# Mutational analysis of a minibinder against a bacterial TNase-like domain-containing protein

## The binding surface

The binder covered a patch of a bacterial TNase-like domain-containing protein where leucines and an alanine lay among charged and polar side chains. Both the structures and the outcomes described here were computed, and none was tested by experiment.

Target sequence: MARKETVKKIVDGDTIETSVRKRPIRIEGIDTPEKGKPGYSEAKQALGKLLKGEKVTVTPVATDQYGRTVAKVKLGNALVNNLMKKHQKK

Starting minibinder, 67 residues: GLSDEPLSPAFLVSLFGLPEDPTVEEAAAKVKDVRERYGERNYKKMLRIGEAIYGKELVEEVERILQ

The two are predicted to dock like this:
């Protein structure tokens, strides 16, 4: 069964930390601007408006080479990557 | 009846049902419905969520229409 986790911290526009795991979660299907690039702060703020303090469903699909869990993340029934389409790198 | 209880972002997102690039008119109709059904507090919360999803420019136009 899918678990709900409370979003504790917005690391950047495609990476969060939750209350139930120590490793950050890289949200699958999002590729937002990196720190120092145009759009970074906007993407991070947008993800915060959606998720900060909210319960999300996390479905892990991989672990990346940096130790992050790569996961599908849902807010209710909506995939977060779909909600963040305006913030994708071009 | 109106409720003072804030609706969750998950619930408000479920109400959008808009295309990927909605017109101002489409977006205004959705948030007007929220305002009428769920009150001013939830309307303003939906606008903040809409800024995250659709961008500030669209939401600013919606706000002008719905004053």
């Amino acid at each position: 069964m899918a678990r709900k986790e409370t979003v504790k911290k917005i690391v950047d526009g495609d990476t969060i930390e939750t209350s139930v795991r120590k490793r950050p979660i890289r949200i699958e299907g999002i590729d937002t601007p990196e720190k120092g690039k145009p759009g970074y702060s906007e993407a991070k703020q947008a993800l915060g408006k959606l998720l900060k303090g909210e319960k999300v469903t996390v479905t892990p699909v991989a672990t990346d080479q940096y130790g992050r869990t790569v996961a599908k993340v849902k807010l209710g029934n909506a995939l977060v990557n779909n909600l963040m389409k305006k913030h994708q790198k071009k | 009846g109106l409720s003072d209880e804030p609706l969750s972002p998950a619930f408000l997102v479920s109400l959008f049902g808009l295309p990927e690039d909605p017109t101002v008119e489409e977006a205004a109709a959705k948030v007007k419905d929220v305002r009428e059904r769920y009150g001013e507090r939830n309307y303003k919360k939906m606008l903040r969520i809409g800024e995250a999803i659709y961008g500030k420019e669209l939401v600013e136009e919606v706000e002008r229409i719905l004053q």

In binder helix 1, P9, A10 and V13 rested against target E54, L75 and L83, respectively. In the following loop, binder E20 touched target K85, and binder D21 paired with target K86. Helix 3 placed E51, A52 and I53 against target A46, K49, L50, L83 and H87. Each mutant was made from the best design so far, termed the parent, and compared with it.

## Helices 1 and 3

The E51Y mutation replaced a binder glutamate that formed a salt bridge with target K49. Predicted affinity decreased, and the parent was retained. The mutant had no reliable pose, but loss of the charge pairing, which a neutral tyrosine cannot supply, was a plausible cause.

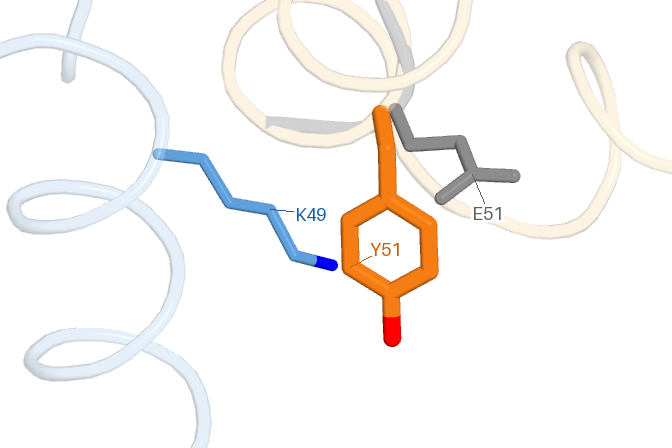
Binder mutation E51Y beside target K49, with the old side chain in gray, the new one in orange and the target in blue. Only one of the repeated predictions is pictured each time, with dashes for its possible hydrogen bonds; the text counts only contacts that most of the models share.

V13D and D21L together altered the valine lying against target L83 and the aspartate paired with target K86. The calculation strongly disfavored this mutant and left its placement uncertain. A carboxylate beside a leucine was probably costly, although the effects of the two mutations could not be separated.

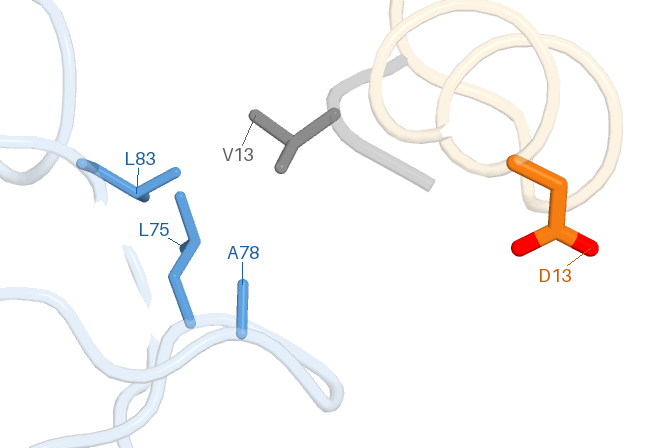
V13D superposed on the parent pose, with target L75, A78 and L83.

A10L enlarged the helix 1 alanine that touched target L75. A large decrease in predicted affinity followed. No dependable complex emerged, perhaps because a space suited to a methyl group could not hold leucine.

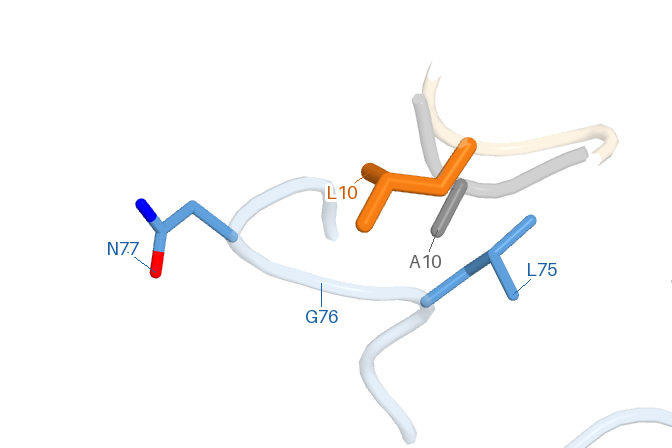
A10L near target L75, G76 and N77.

In helix 3, I53G removed a side chain that contacted target L50 and L83. It was strongly disfavored, and the binder could not be placed with confidence. Glycine presumably gave up the nonpolar contact with both leucines and may also have loosened the helix.

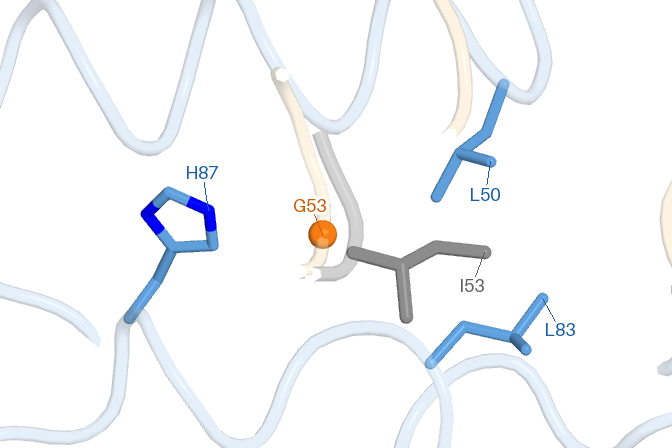
I53G overlaid on the parent pose, with target L50, L83 and H87.

I53Y exchanged the same isoleucine, next to target L50 and L83, for an aromatic residue. Predicted affinity fell sharply, with no trustworthy pose. Taken with the glycine result, this suggested that the site required a particular aliphatic shape, which extra bulk could not replace.

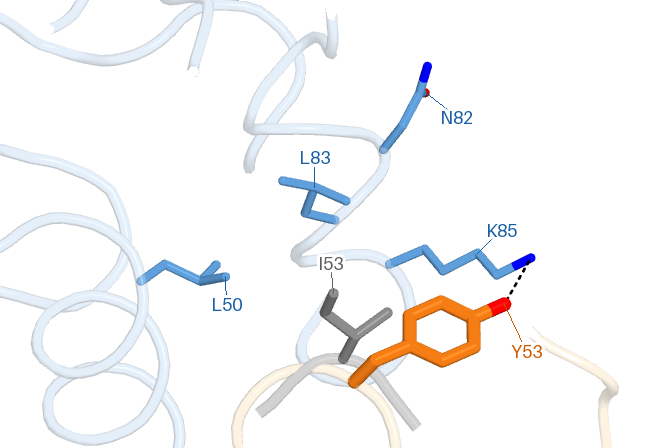
I53Y among target L50, N82, L83 and K85.

Binder I49, which only grazed target L50, was changed in I49E. The mutant was heavily disfavored and its binding mode unresolved. So light a contact hardly explained the loss; the new charge may have been poorly tolerated near the leucine or may have disturbed the binder's own packing.

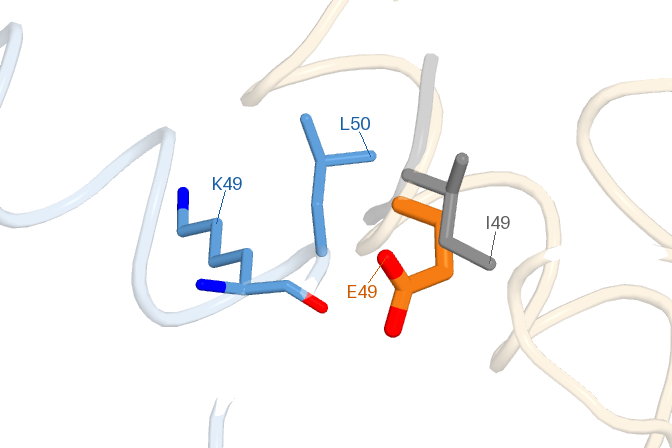
I49E superposed on the parent pose, with target K49 and L50.

A52K lengthened an alanine that sat against target A46 and K49 and whose backbone hydrogen-bonded to target H87. The result was a large drop in predicted affinity, without a credible pose. Crowding and repulsion from target K49 were both possible causes.

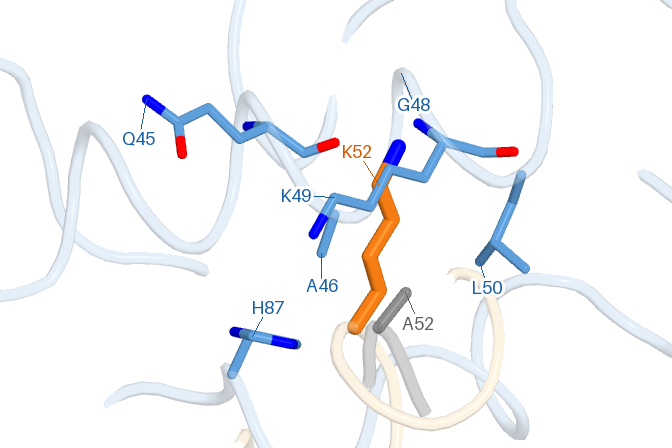
A52K overlaid on the parent pose, with target residues including A46, K49, L50 and H87.

## Helix 1 and peripheral positions

P9N was combined with E60K. Binder P9 had rested on target E54, whereas E60, in helix 4, had no persistent target contact. The calculation favored the double mutant, which became the parent. N9 hydrogen-bonded to the backbone of target K49 and L50, made both backbone and side-chain hydrogen bonds with target E54, and lay against E54 and L75. Binder K60 made no lasting contact, while binder K56 came near the like charge of target K49. The new hydrogen bonds offered the likeliest explanation, since proline cannot donate any, but neither mutation was tested alone.

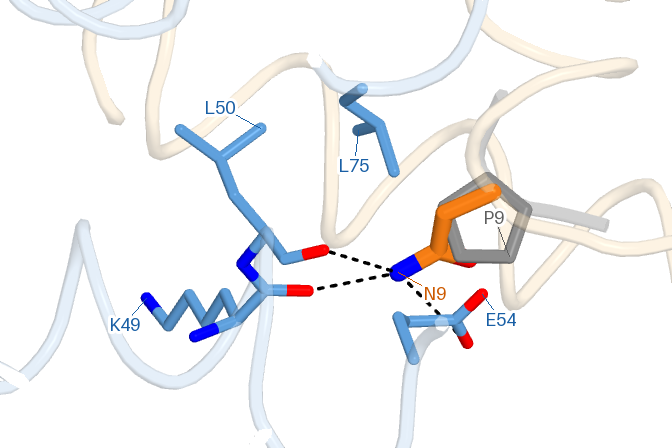
P9N with target K49, L50, E54 and L75.

F16Y added a hydroxyl to a helix 1 residue that had no stable contact with the target. Predicted affinity increased, and the mutation was carried forward. Y16 did not engage the target steadily either, so the contacts left the gain unexplained.

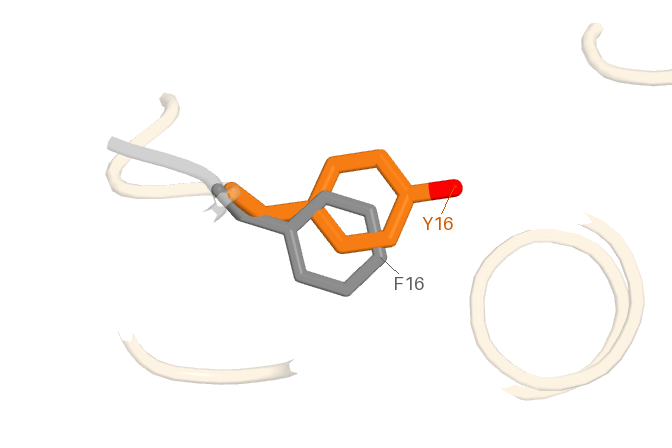
F16Y, with no target residue close enough to be drawn.

P6D changed a proline in the loop before helix 1, likewise without a regular target partner. This mutant was strongly disfavored and yielded no reliable complex. No lost contact accounted for this, although the rigid proline may have helped to organize the start of the helix.

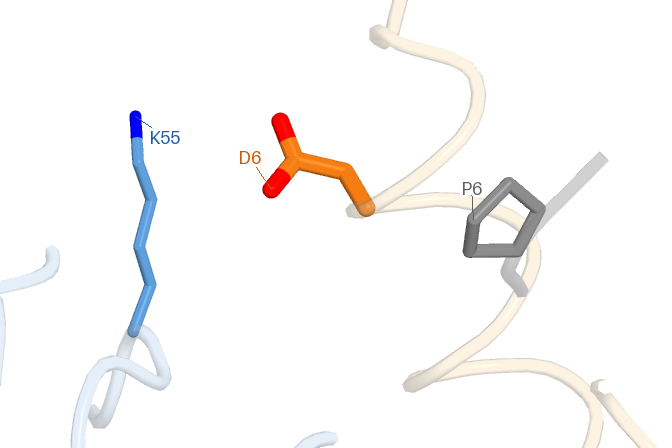
P6D superposed on the parent pose, with target K55.

## Nonpolar contacts and their neighbors

V13N put an amide in place of the valine touching target L83. Predicted affinity decreased greatly, and the pose became uncertain. In keeping with the earlier mutant containing V13D, the position appeared to need a nonpolar group, as even an uncharged polar one is costly to remove from water.

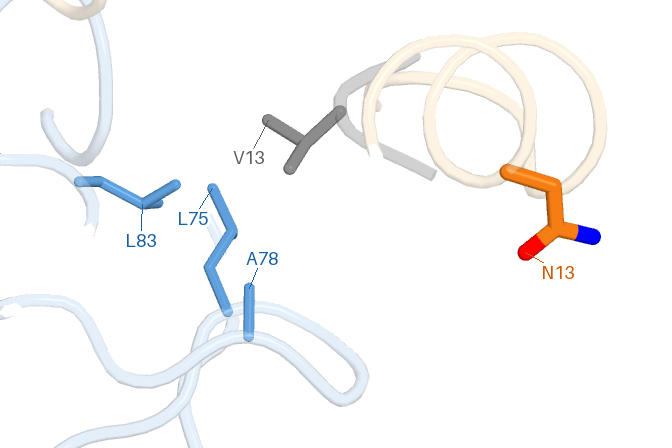
V13N overlaid on the parent pose, with target L75, A78 and L83.

A10F and A52W introduced aromatic rings at two alanines. In the parent, A10 touched target L75, while A52 touched target A46, K49 and L50 and kept its backbone bond to H87. The pair was strongly disfavored, with no well-defined placement. Steric crowding was likely, at either site or both.

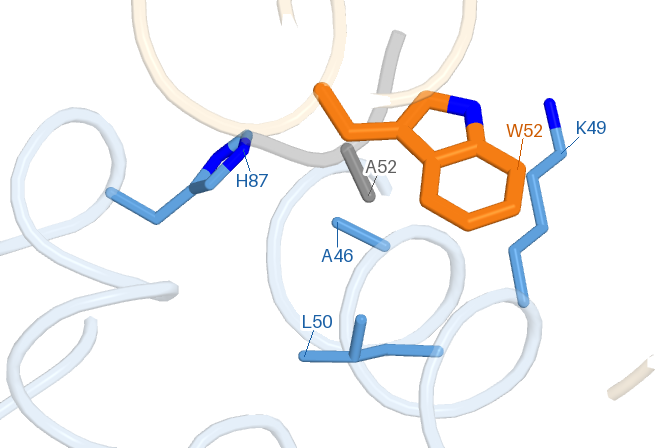
A52W with target A46, K49, L50 and H87.

I53A shortened the isoleucine that bridged target L50 and L83. Computed affinity dropped steeply. A53 only brushed target L83 and K86; binder L18 came into contact with L83, and binder E20 lost its contact with target K85. Because alanine is a good helix former, the result pointed to lost side-chain packing, consistent with the glycine and tyrosine mutants.

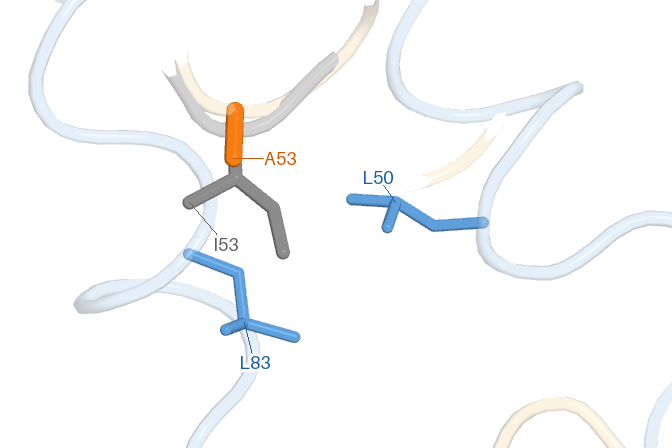
I53A beside target L50 and L83.

A10L was next paired with E51Q, altering both the contact with target L75 and the salt bridge to target K49. The calculation heavily disfavored the combination and gave no dependable pose. Since A10L alone had been damaging in the starting design, no separate cost could be assigned to neutralizing E51.

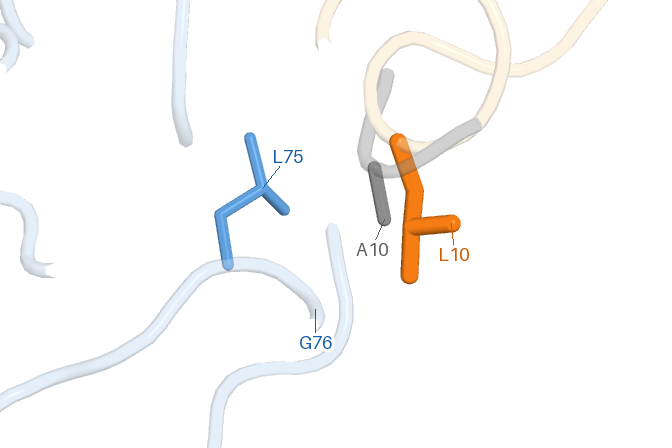
A10L of the double mutant, near target L75 and G76.

R48F and A52M changed neighboring turns of helix 3, where R48 leaned on target K49 and A52 contacted target A46, K49, L50 and H87. Predicted affinity was much reduced. F48 still touched K49, and M52 reached A46 and L50, but position 52 lost its K49 contact and its backbone bond to H87. The salt bridge from binder E51 also disappeared. The longer methionine may have displaced the helix, as would fit the other enlargements of A52, though R48F could have contributed.

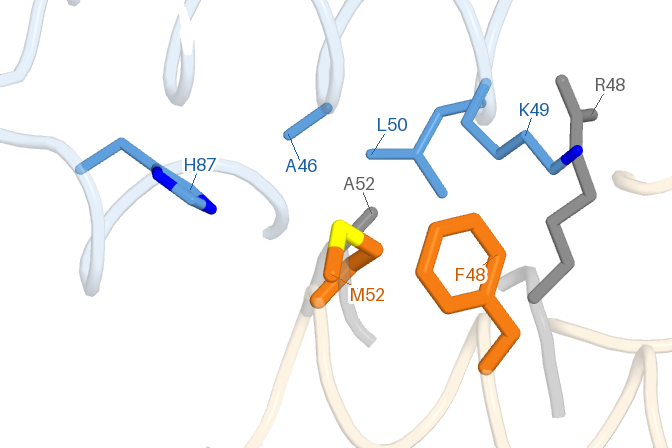
A52M and R48F with target A46, K49, L50 and H87.

A10P placed proline at the alanine facing target L75. It was strongly disfavored, and no convincing complex was obtained. Proline is bulkier than alanine and lacks a backbone NH, so it may have crowded the contact or distorted helix 1.

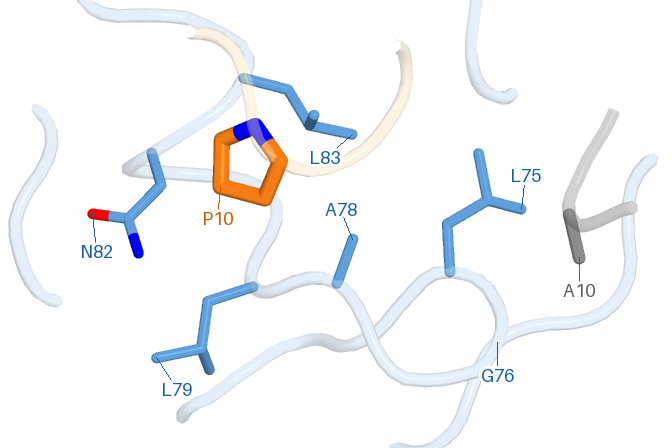
A10P superposed on the parent pose, with target residues including L75, G76, A78 and L83.

R48K exchanged the arginine lying on target K49 for another basic residue. Predicted affinity was essentially unchanged, and the parent was kept. K48 preserved the contact, suggesting that either long, flexible side chain could serve.

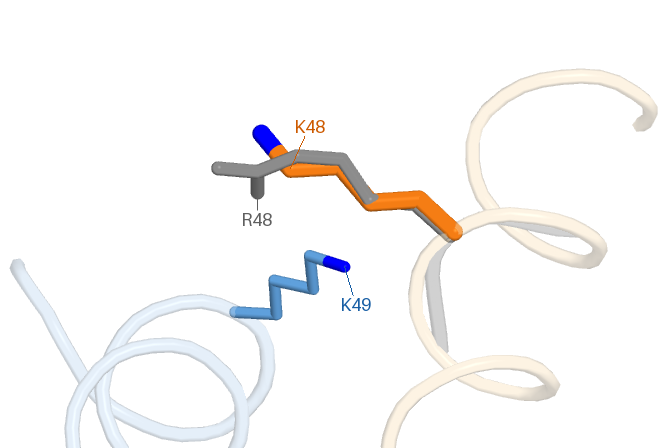
R48K beside target K49.

A10L was then made alone in the current parent, where the alanine still touched target L75. Once more, predicted affinity decreased sharply and the pose was unreliable. The mutations gained since the start had apparently made no extra room at this position.

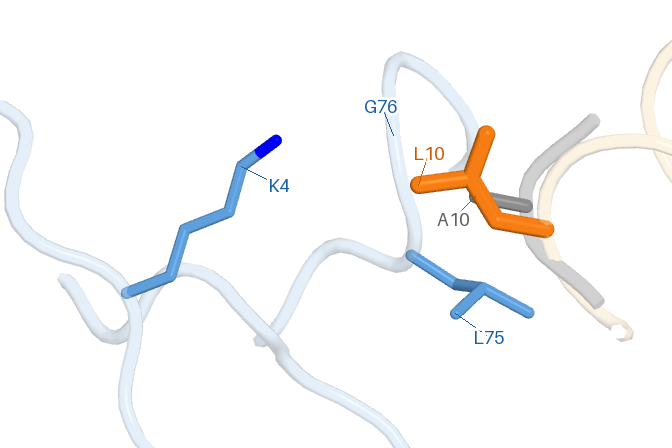
A10L with target K4, L75 and G76.

## The loop after helix 1

D21N neutralized the binder aspartate that formed a salt bridge with target K86. The mutant was favored by the calculation and became the parent. N21 made only glancing contact with K86, so its contacts did not explain the gain. An exposed salt bridge can contribute little, and removing a charge next to binder E20 may have suited the loop.

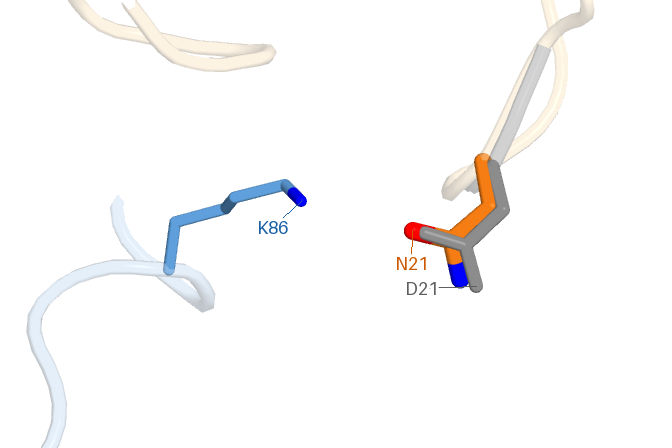
D21N beside target K86.

## The complete interface

The best design carried P9N, F16Y, D21N and E60K. Its predicted affinity was far higher than that of the starting design, and its interface, which included a salt bridge between binder E20 and target K85, was modelled with confidence.

Final sequence: GLSDEPLSNAFLVSLYGLPENPTVEEAAAKVKDVRERYGERNYKKMLRIGEAIYGKELVKEVERILQ

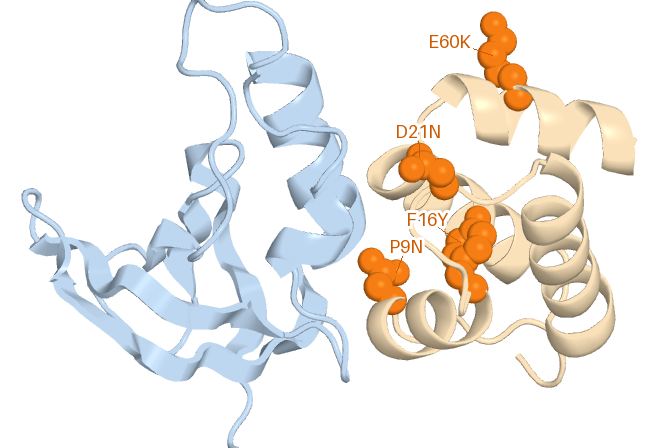
The final complex, with the target in pale blue, the binder in pale orange and the side chains that differ from the start as orange spheres.

The predictions favored a closely fitted nonpolar center, with binder V13 on target L83, binder I53 on target L50 and L83, and small alanines at binder positions 10 and 52. Around it, they favored an acidic residue at position 51 opposite target K49, and probably an asparagine at position 9 to hydrogen-bond with target E54 and the nearby backbone. Position 48 accepted arginine or lysine, and position 21 did better with a neutral amide than with its salt bridge. Binder P6 and Y16 were preferred despite lacking steady target contacts. The changes to avoid, by these calculations, were larger residues at positions 10 and 52, polar or charged residues at 13 and 49, and either a shortened or an aromatic side chain at 53.